# Fitting a nanobody around an exposed leucine

A leucine sits on a surface strand of the target, offering a greasy side chain right beside a charged arginine. That target is a dinitrogenase iron-molybdenum cofactor biosynthesis domain-containing protein from Desulfosporosinus, and the binder is a 124-residue nanobody.

Target sequence: MAKKIAIPTNGEVLDAHFGRAAAFTVFEIEGQTARLVEVLSTVGLQHQHEGLANMFKNKGVEVLVCGGIGGGMINGLNAVGLQVVSGASGRVADVAQAYAEGKVVSTGSVCQHDHGHDHGHDHGHSCH

Starting nanobody: QVQLQESGGGLVQPGGSLRLSCAASGRISILSLMGWFRQAPGKGREFVASILWLDGRTDYTDSVKGRFTISRDNAKNTMYLQMNNLKPEDTATYYCARRDLYSGSLRDSDFAHWGQGTQVTVSS

The predicted pose of the binder on its target:
Amino acid sequence: MAKKIAIPTNGEVLDAHFGRAAAFTVFEIEGQTARLVEVLSTVGLQHQHEGLANMFKNKGVEVLVCGGIGGGMINGLNAVGLQVVSGASGRVADVAQAYAEGKVVSTGSVCQHDHGHDHGHDHGHSCH
Amino acid sequence: QVQLQESGGGLVQPGGSLRLSCAASGRISILSLMGWFRQAPGKGREFVASILWLDGRTDYTDSVKGRFTISRDNAKNTMYLQMNNLKPEDTATYYCARRDLYSGSLRDSDFAHWGQGTQVTVSS
């Protein structure tokens, strides 16, 4: 059974800034193989939860694999049944293949400084 | 902006072979679909063959299947069309083209970047 995923794209690499990505690369996952099926333009859909969700729904996309994603954006996507996997980086073809092989695990859906449960201090990082 | 330049056209007798090249002036994205189109005088431009840069997946129009082979050399940013068993019906100007936002469509209107063309004439 084939599953479609989309990856925010800048050139050949995952665009770390999901909400402003001008393109998404769609892969079909079958078994442990990712197959490129389409590159979608999202020019004019930046920061538009409903517009992006409708496009993905119409293309049969079930999962969005991204680096960072803002809380408002992920809430909008989750509300329409799209799964978000965050914390990925690198070339979109490598990310898609890693996803197909079960090597991509969501580390969190919200870009913000996170304190772990250990006693050490986390150095903050930002994602925009 | 990547520019495309074809070469390798010429005059050949029926049954002969030619190899066309399409050199890109810069790196071709792995997300690109590269293609060959041809246009005979007085006719529209028609699809011949395509290759997806990422994985080398190819497609061909029916009239050239088994006779033409599209290929690529990623390191040289170059696409090739090996044309065997050429027929007079293959006479046309051959164009290379690039599409950056791959989809399933192979129409000439979906390709944004074009070379100047190279003439192939098959004549007895």
């Amino acid at each position: 059974m084939a599953k479609k995923i989309a990856i925010p794209t800048n050139g050949e690499v995952l665009d770390a800034h999901f909400g402003r990505a001008a393109a998404f690369t769609v892969f079909e996952i079958e078994g442990q193989t990712a197959r490129l099926v389409e590159v979608l333009s999202t020019v004019g859909l930046q920061h538009q939860h409903e517009g992006l969700a409708n496009m993905f729904k119409n293309k049969g996309v079930e999962v969005l694999v991204c680096g960072g994603i803002g809380g408002g954006m992920i809430n909008g996507l989750n509300a329409v049944g799209l799964q978000v996997v965050s914390g990925a980086s690198g070339r979109v073809a490598d990310v898609a293949q890693a996803y197909a092989e079960g090597k991509v695990v969501s580390t969190g859906s919200v870009c913000q400084h996170d304190h772990g449960h250990d006693h050490g201090h986390d150095h903050g990082h930002s994602c925009h | 902006q990547v520019q495309l330049q074809e070469s390798g056209g010429g005059l050949v007798q029926p049954g002969g072979s030619l190899r066309l090249s399409c050199a890109a002036s810069g790196r071709i994205s792995i997300l690109s679909l590269m293609g060959w189109f041809r246009q005979a005088p007085g006719k529209g431009r028609e699809f011949v063959a395509s290759i997806l840069w990422l994985d080398g997946r190819t497609d061909y129009t029916d009239s050239v299947k088994g006779r033409f082979t599209i290929s690529r050399d990623n390191a040289k940013n170059t696409m090739y069309l090996q044309m065997n068993n050429l027929k007079p019906e293959d006479t046309a100007t051959y164009y290379c083209a690039r599409r950056d936002l791959y989809s399933g469509s192979l129409r000439d209107s979906d390709f944004a970047h074009w070379g100047q063309g190279t003439q192939v004439t098959v004549s007895s």

Every structure here is modelled, and every verdict on binding is a prediction rather than a measurement. Residues are numbered sequentially along each chain, not by an antibody scheme.

The leucine is target Leu36. In the starting design, the nanobody's CDR2 loop gathers around it, CDR1 reaches target Glu12, Val39 and Val92, and CDR3 runs along the strand from Leu36 to Val39. Each candidate is made from, and compared with, the best design so far, called the parent.

## Leu31→Phe

Is predicted binding preserved with Leu31→Phe?

Result: No, it is predicted to be greatly reduced.

The parent's Leu31, in CDR1, rests against target Val39 and Val92. Phenylalanine is also hydrophobic, but this candidate has no reliable modelled pose. A rigid ring may fit poorly where the smaller leucine sits.

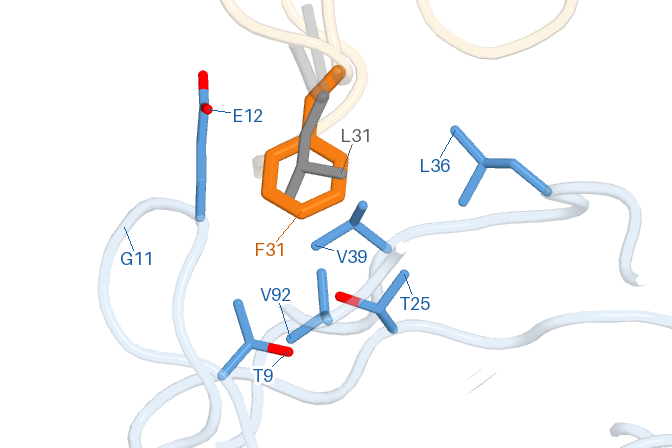
Leu31→Phe, with the old side chain in gray, the new one in orange and target residues, including Leu36, Val39 and Val92, in blue. These views use one predicted model apiece and draw its polar contacts as dashes; the description keeps to bonds found in a majority of the models.

## Ile28→Thr

Up, down or flat: predicted binding after Ile28→Thr?

Result: Down.

Both isoleucine and threonine at this CDR1 position only graze target Glu12. The side chain becomes smaller and more polar, but the contacts do not explain the loss.

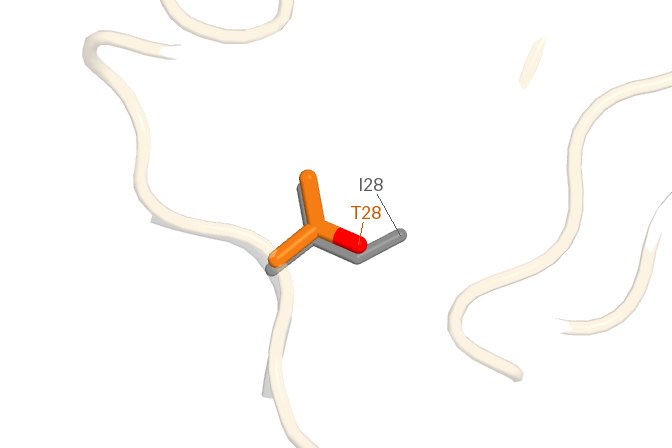
Ile28→Thr, with no target residue close enough to draw.

## Tyr102→Leu

Which better describes the Tyr102→Leu candidate: a stronger predicted binder than the parent, or a weaker one?

Result: A much weaker one, by prediction.

In CDR3, Tyr102 lies against target Leu36 and Val37 and makes a backbone-to-backbone hydrogen bond with Val39. With leucine, the nanobody cannot be placed with confidence. Leucine has the same backbone groups, so the ring may be what helps hold the loop against the strand.

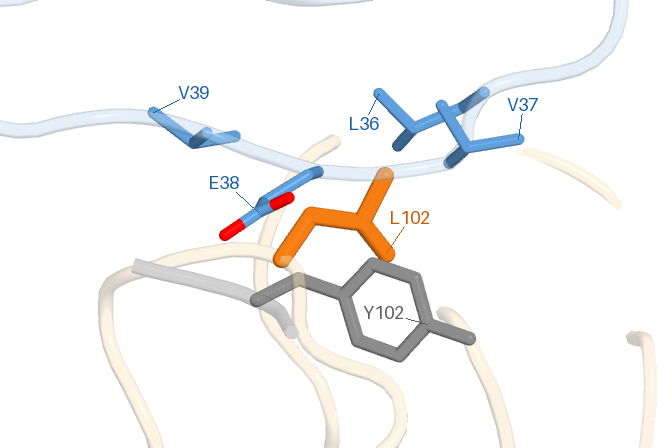
Tyr102→Leu laid onto the parent's pose, beside target Leu36, Val37, Glu38 and Val39.

## Leu106→Asn

How does Leu106→Asn affect the computed favourability of binding?

Result: It goes up, and this candidate becomes the parent.

Neither residue at this CDR3 position keeps steady contact with the target, so the contacts offer no explanation. A polar amide might suit the loop's shape or exposure to water better than leucine does.

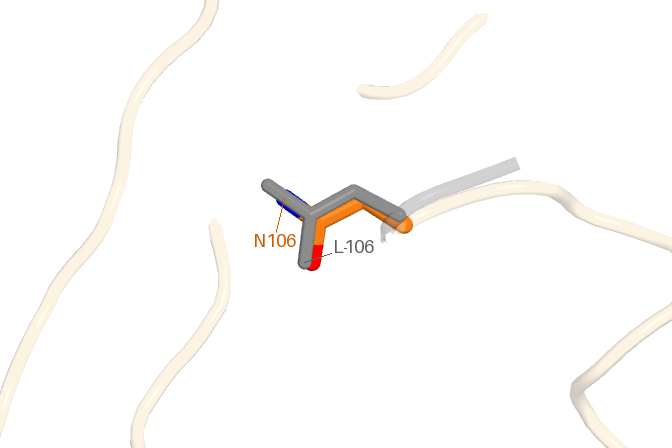
Leu106→Asn, with no target residue within drawing range.

## Leu101→Tyr

Is the Leu101→Tyr candidate expected to bind more tightly or more loosely than the parent?

Result: Far more loosely, in the model.

The parent's Leu101, in CDR3, touches target Val39 and Ser41. Tyrosine keeps Val39 but trades Ser41 for Ala23. Elsewhere, binder Leu54 leaves target Ala93 and binder Ser103 leaves target Glu38, suggesting that in this parent the ring is accommodated at the expense of other contacts.

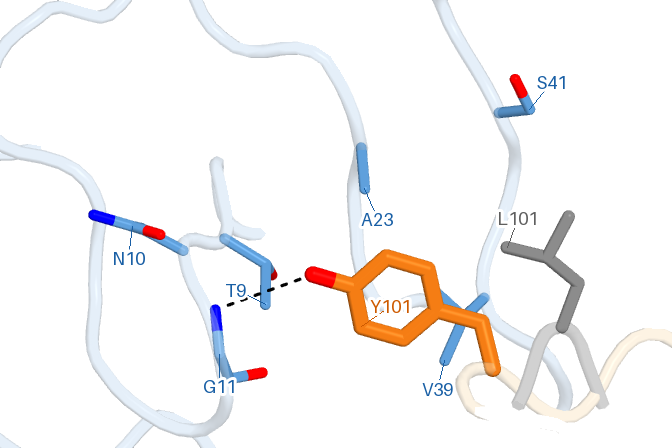
Leu101→Tyr among target residues including Ala23, Val39 and Ser41.

## Ser103→Thr

Would Ser103→Thr make a stronger or a weaker candidate for binding?

Result: Much weaker, the prediction suggests.

Ser103 in CDR3 sits against target Glu38, which threonine hardly reaches. The hydroxyl survives the change, so the likely difficulty is the extra methyl group, branching close to the backbone.

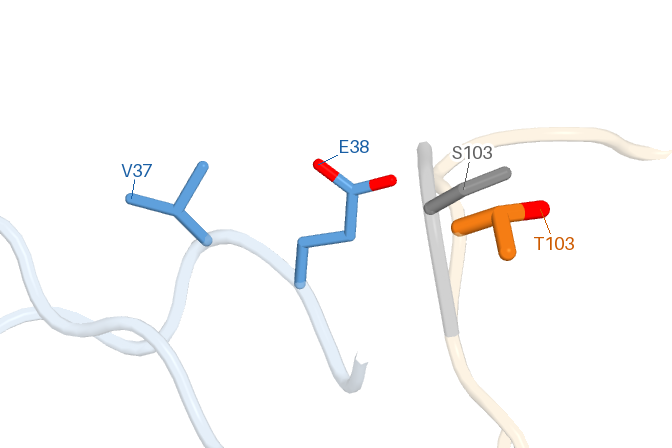
Ser103→Thr beside target Val37 and Glu38.

## Leu101→Ile

Does predicted binding hold up after Leu101→Ile?

Result: No, it is predicted to fall sharply.

The parent's leucine meets target Val39 and Ser41, whereas its isomer yields no dependable pose. Size and greasiness hardly differ, which points to side-chain shape as the cause.

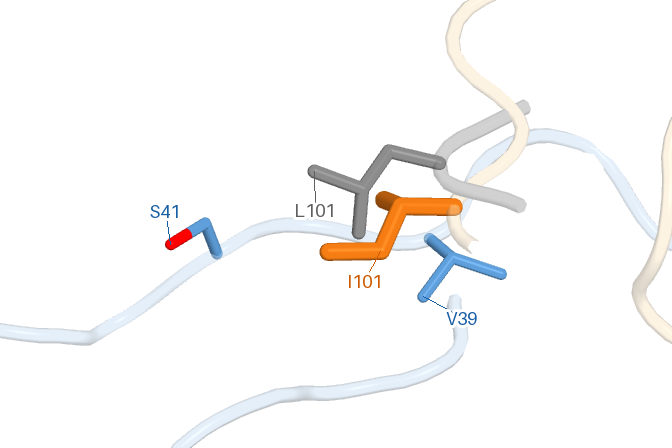
Leu101→Ile beside target Val39 and Ser41.

## Leu31→Tyr + Leu54→Tyr

Does computed binding go up, go down or stay flat after Leu31→Tyr + Leu54→Tyr?

Result: Down, by a wide margin.

Binder Tyr31 keeps target Val39, loses Val92 and spreads over Thr9, Gly11, Glu12, Thr25 and Leu36, hydrogen-bonding to Thr25 and the Gly11 backbone. In CDR2, Tyr54 keeps target Leu36, swaps Ala93 for Phe27 and hydrogen-bonds to the Ala34 backbone. Binder Ser103 loses target Glu38.

Extra contacts evidently do not guarantee a better design. Neither change is isolated here, though the earlier phenylalanine result casts suspicion on a ring at position 31.

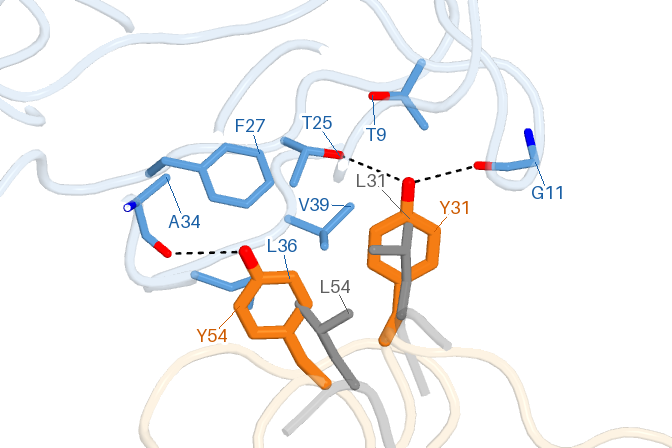
Leu31→Tyr + Leu54→Tyr among target residues including Gly11, Thr25, Phe27, Ala34 and Leu36.

## Ile30→Ala + Tyr102→Arg

Is Ile30→Ala + Tyr102→Arg better described as a stronger or a weaker binder than the parent?

Result: A far weaker predicted binder.

In the parent, Ile30 leans on target Glu12 and hydrogen-bonds to it through the backbone, while Tyr102 meets target Val37 and the Val39 backbone. The candidate has no trustworthy pose. Trimming the isoleucine or putting a charge beside those valines could each be responsible.

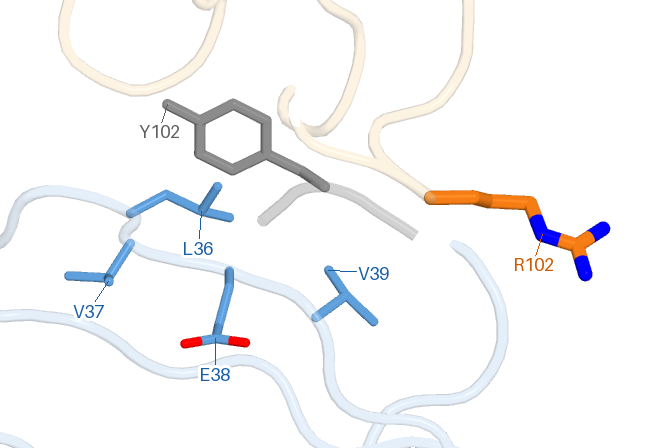
The Tyr102→Arg change beside target Leu36, Val37, Glu38 and Val39.

## Leu52→Ser

What happens to the computed favourability of binding with Leu52→Ser?

Result: It drops steeply.

Leu52 in CDR2 presses directly on target Leu36, and with serine the modelled placement becomes uncertain. A short, polar side chain probably cannot shield that leucine from water.

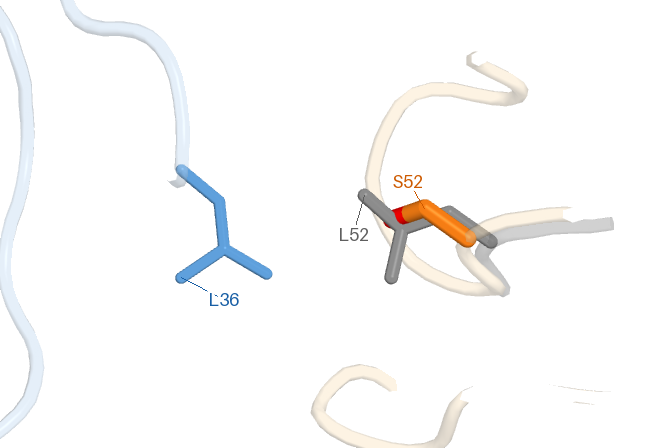
Leu52→Ser next to target Leu36.

## Arg57→Trp

Should we expect tighter or looser binding from Arg57→Trp?

Result: Much looser binding is predicted.

Arg57 in CDR2 looks awkward beside another positive charge, target Arg35. Yet it lies against that arginine and donates a hydrogen bond to the target's Leu36 backbone. Tryptophan removes the like-charge pairing but gives no convincing pose, suggesting that arginine's reach and hydrogen bonding outweigh any repulsion.

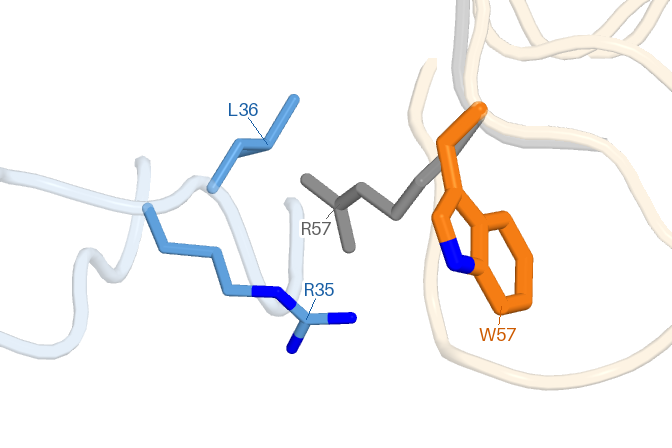
Arg57→Trp laid onto the parent's pose, beside target Arg35 and Leu36.

## Ser103→Val

Would the Ser103→Val candidate be stronger or weaker at binding the target?

Result: Far weaker, according to the prediction.

Where the parent's serine rests on target Glu38, valine leaves the complex without a reliable arrangement. Valine branches just as threonine does, reinforcing the idea that bulk near this stretch of backbone is unwelcome.

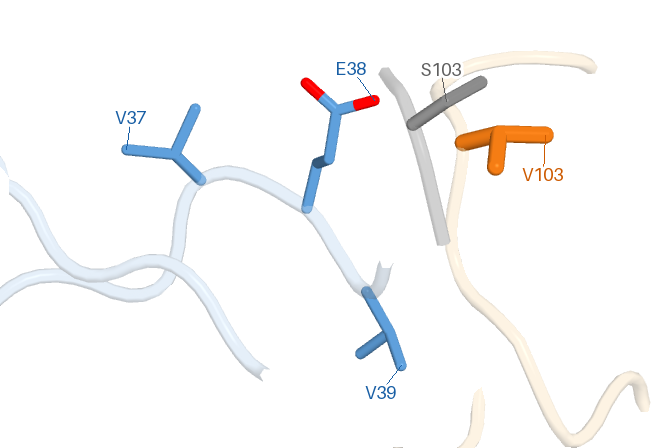
Ser103→Val beside target Val37, Glu38 and Val39.

## Asp100→Gly

Is modelled binding preserved with Asp100→Gly?

Result: No, the predicted loss is large.

Asp100 in CDR3 only brushes target Val39, and glycine makes no lasting contact. Nearby, however, binder Tyr102 loses target Val37 and its backbone bond to Val39, and binder Ser103 loses target Glu38. A new hydrogen bond from binder Ser29 to target Glu12 and contact between binder Leu31 and target Leu36 do not compensate. Glycine's flexibility may unsettle CDR3.

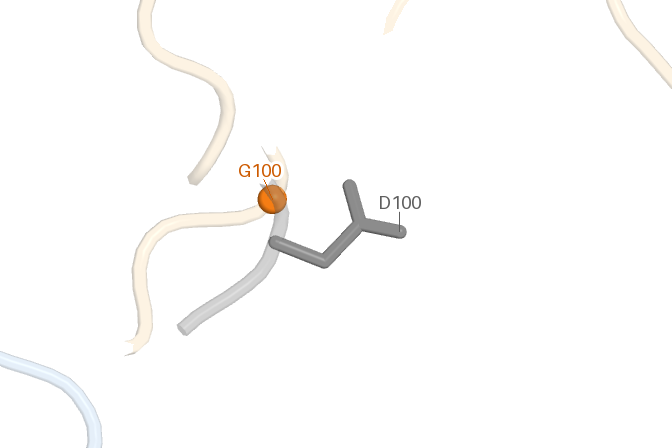
Asp100→Gly, with no target residue near enough to show.

## Leu54→Tyr + Leu101→Tyr

Up, down or flat: expected binding after Leu54→Tyr + Leu101→Tyr?

Result: Up. Both changes join Asn106 in the new parent.

Binder Tyr54 retains target Leu36 and Ala93 while adding the aromatic Phe27. Binder Tyr101 retains target Val39 and Ser41 while adding Leu40. Binder Leu31 also gains target Glu12, and binder Tyr102 settles against target Glu38 and Val39.

Tyr101 fares badly alone, as does Tyr54 paired with Tyr31. Together, the rings may permit a seating that extends the leucines' contacts without sacrificing them. Tyr54 has no solo test, so its own share is unknown.

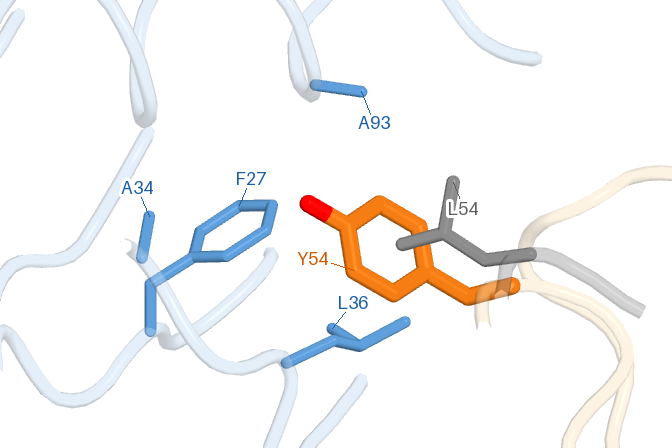
The Leu54→Tyr change among target Phe27, Ala34, Leu36 and Ala93.

## Ser103→Thr, with Tyr54 and Tyr101 present

Which describes Ser103→Thr on this parent: a stronger binder or a weaker one?

Result: A weaker predicted binder.

The parent's Ser103 now hydrogen-bonds to target Lys59. Threonine loses that bond and merely skims target Glu38 and Val39. Binder Leu31 shifts from target Glu12 to Leu36, and binder Tyr101 leaves target Leu40 and Ser41. Tyr54 and Tyr101 gain hydrogen bonds to the target backbone at Ala34 and Gly11 respectively, but branching at position 103 still appears costly.

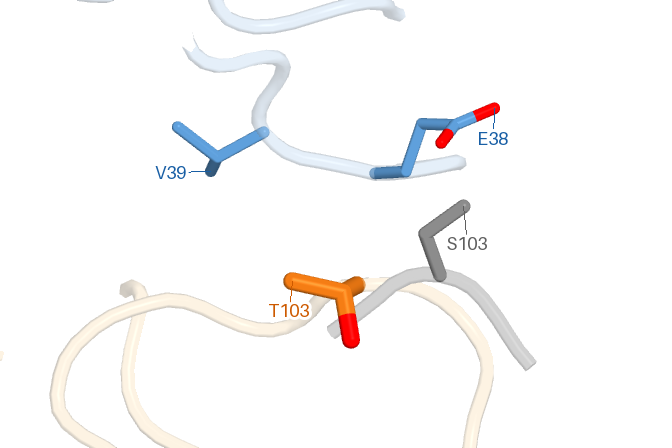
Ser103→Thr beside target Glu38 and Val39, with the parent laid onto the candidate's pose.

## Arg99→Gln

How is the computed favourability of binding affected by Arg99→Gln?

Result: It rises, and the change is carried forward.

Neither side chain at this CDR3 position steadily touches the target. Elsewhere, binder Leu31 moves from target Glu12 to Leu36, binder Tyr54 hydrogen-bonds to the target's Ala34 backbone, and binder Tyr101 exchanges target Leu40 and Ser41 for Thr9. Removing the charge may let the loop settle differently, but similar shifts accompany the previous candidate's loss, so they cannot by themselves explain the gain.

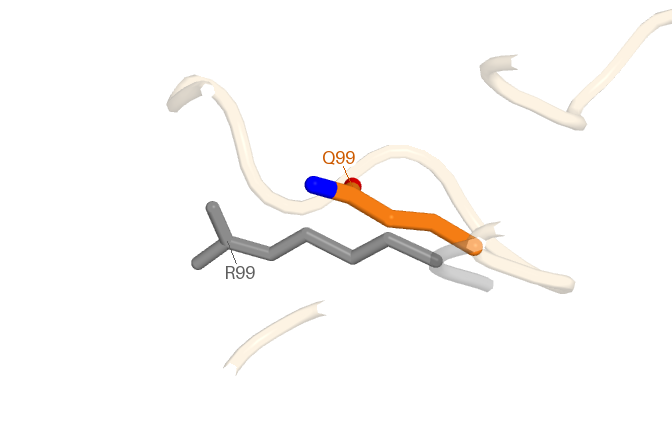
Arg99→Gln, with no target residue close enough to appear.

## Arg57→Ser + Gly104→Tyr

Is Arg57→Ser + Gly104→Tyr predicted to bind more tightly or more loosely than the parent?

Result: Far more loosely, in the model.

Binder Ser57 gives up arginine's contact with target Arg35 and its bond to the Leu36 backbone. In CDR3, Tyr104 lies against target Glu38, where glycine only grazes Val37 and Glu38. The tryptophan result makes the missing arginine a plausible cause, though replacing glycine could also strain the loop.

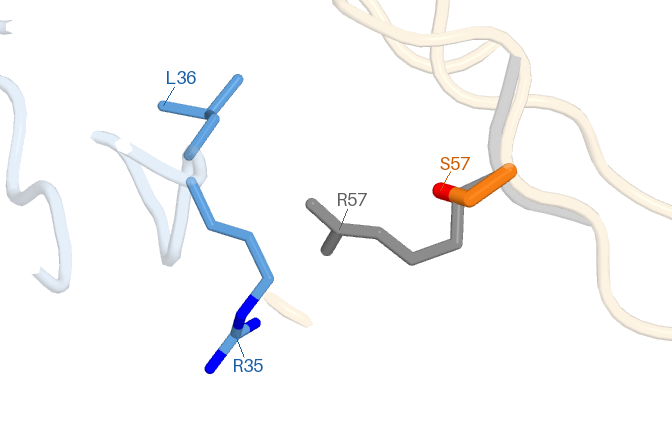
The Arg57→Ser change beside target Arg35 and Leu36.

## Leu54→Tyr + Arg99→Gln + Leu101→Tyr + Leu106→Asn

The best design overall carries these four changes. It has a confidently modelled interface and is predicted to bind far better than the starting nanobody.

Final sequence: QVQLQESGGGLVQPGGSLRLSCAASGRISILSLMGWFRQAPGKGREFVASILWYDGRTDYTDSVKGRFTISRDNAKNTMYLQMNNLKPEDTATYYCARQDYYSGSNRDSDFAHWGQGTQVTVSS

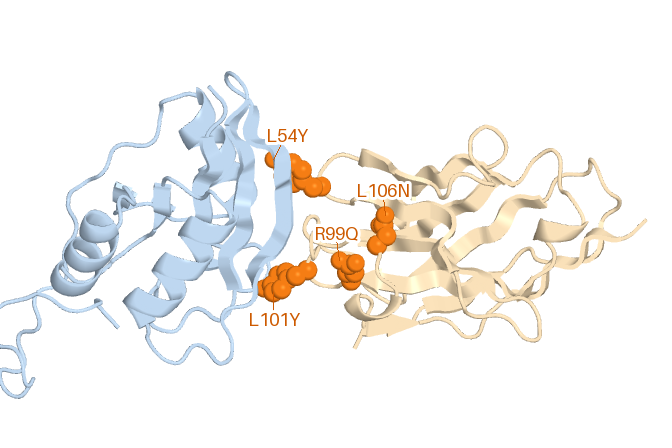
The final complex, with the target in pale blue, the binder in pale orange and the side chains that differ from the start as orange spheres.

## What this target wants

The predictions favor hydrophobic cover around target Leu36, supplied by binder Leu31, Leu52, Tyr54 and Tyr102. Leucine suits positions 31 and 52, while tyrosines at 54 and 101 do well as a pair. In the final model, Tyr54 also reaches target Phe27 and Ala93, and Tyr101 lies against target Thr9, Gly11, Ala23 and Val39.

Around that patch, the favored design hydrogen-bonds to the target's backbone: binder Tyr54 to Ala34, Arg57 to Leu36, Tyr101 to Gly11 and Tyr102 to Val39. CDR1 holds target Glu12 through a salt bridge from Arg27 and hydrogen bonds from Ser29 and the Ile30 backbone. Away from direct contact, neutral amides are favored at binder positions 99 and 106.

The predictions argue against a ring at binder position 31, isoleucine at 101, tyrosine at 101 without its partner at 54, and a branched residue in place of Ser103. They also favor keeping Leu52, Arg57 and Tyr102, along with Ile28 and Asp100, which matter despite scarcely meeting the target.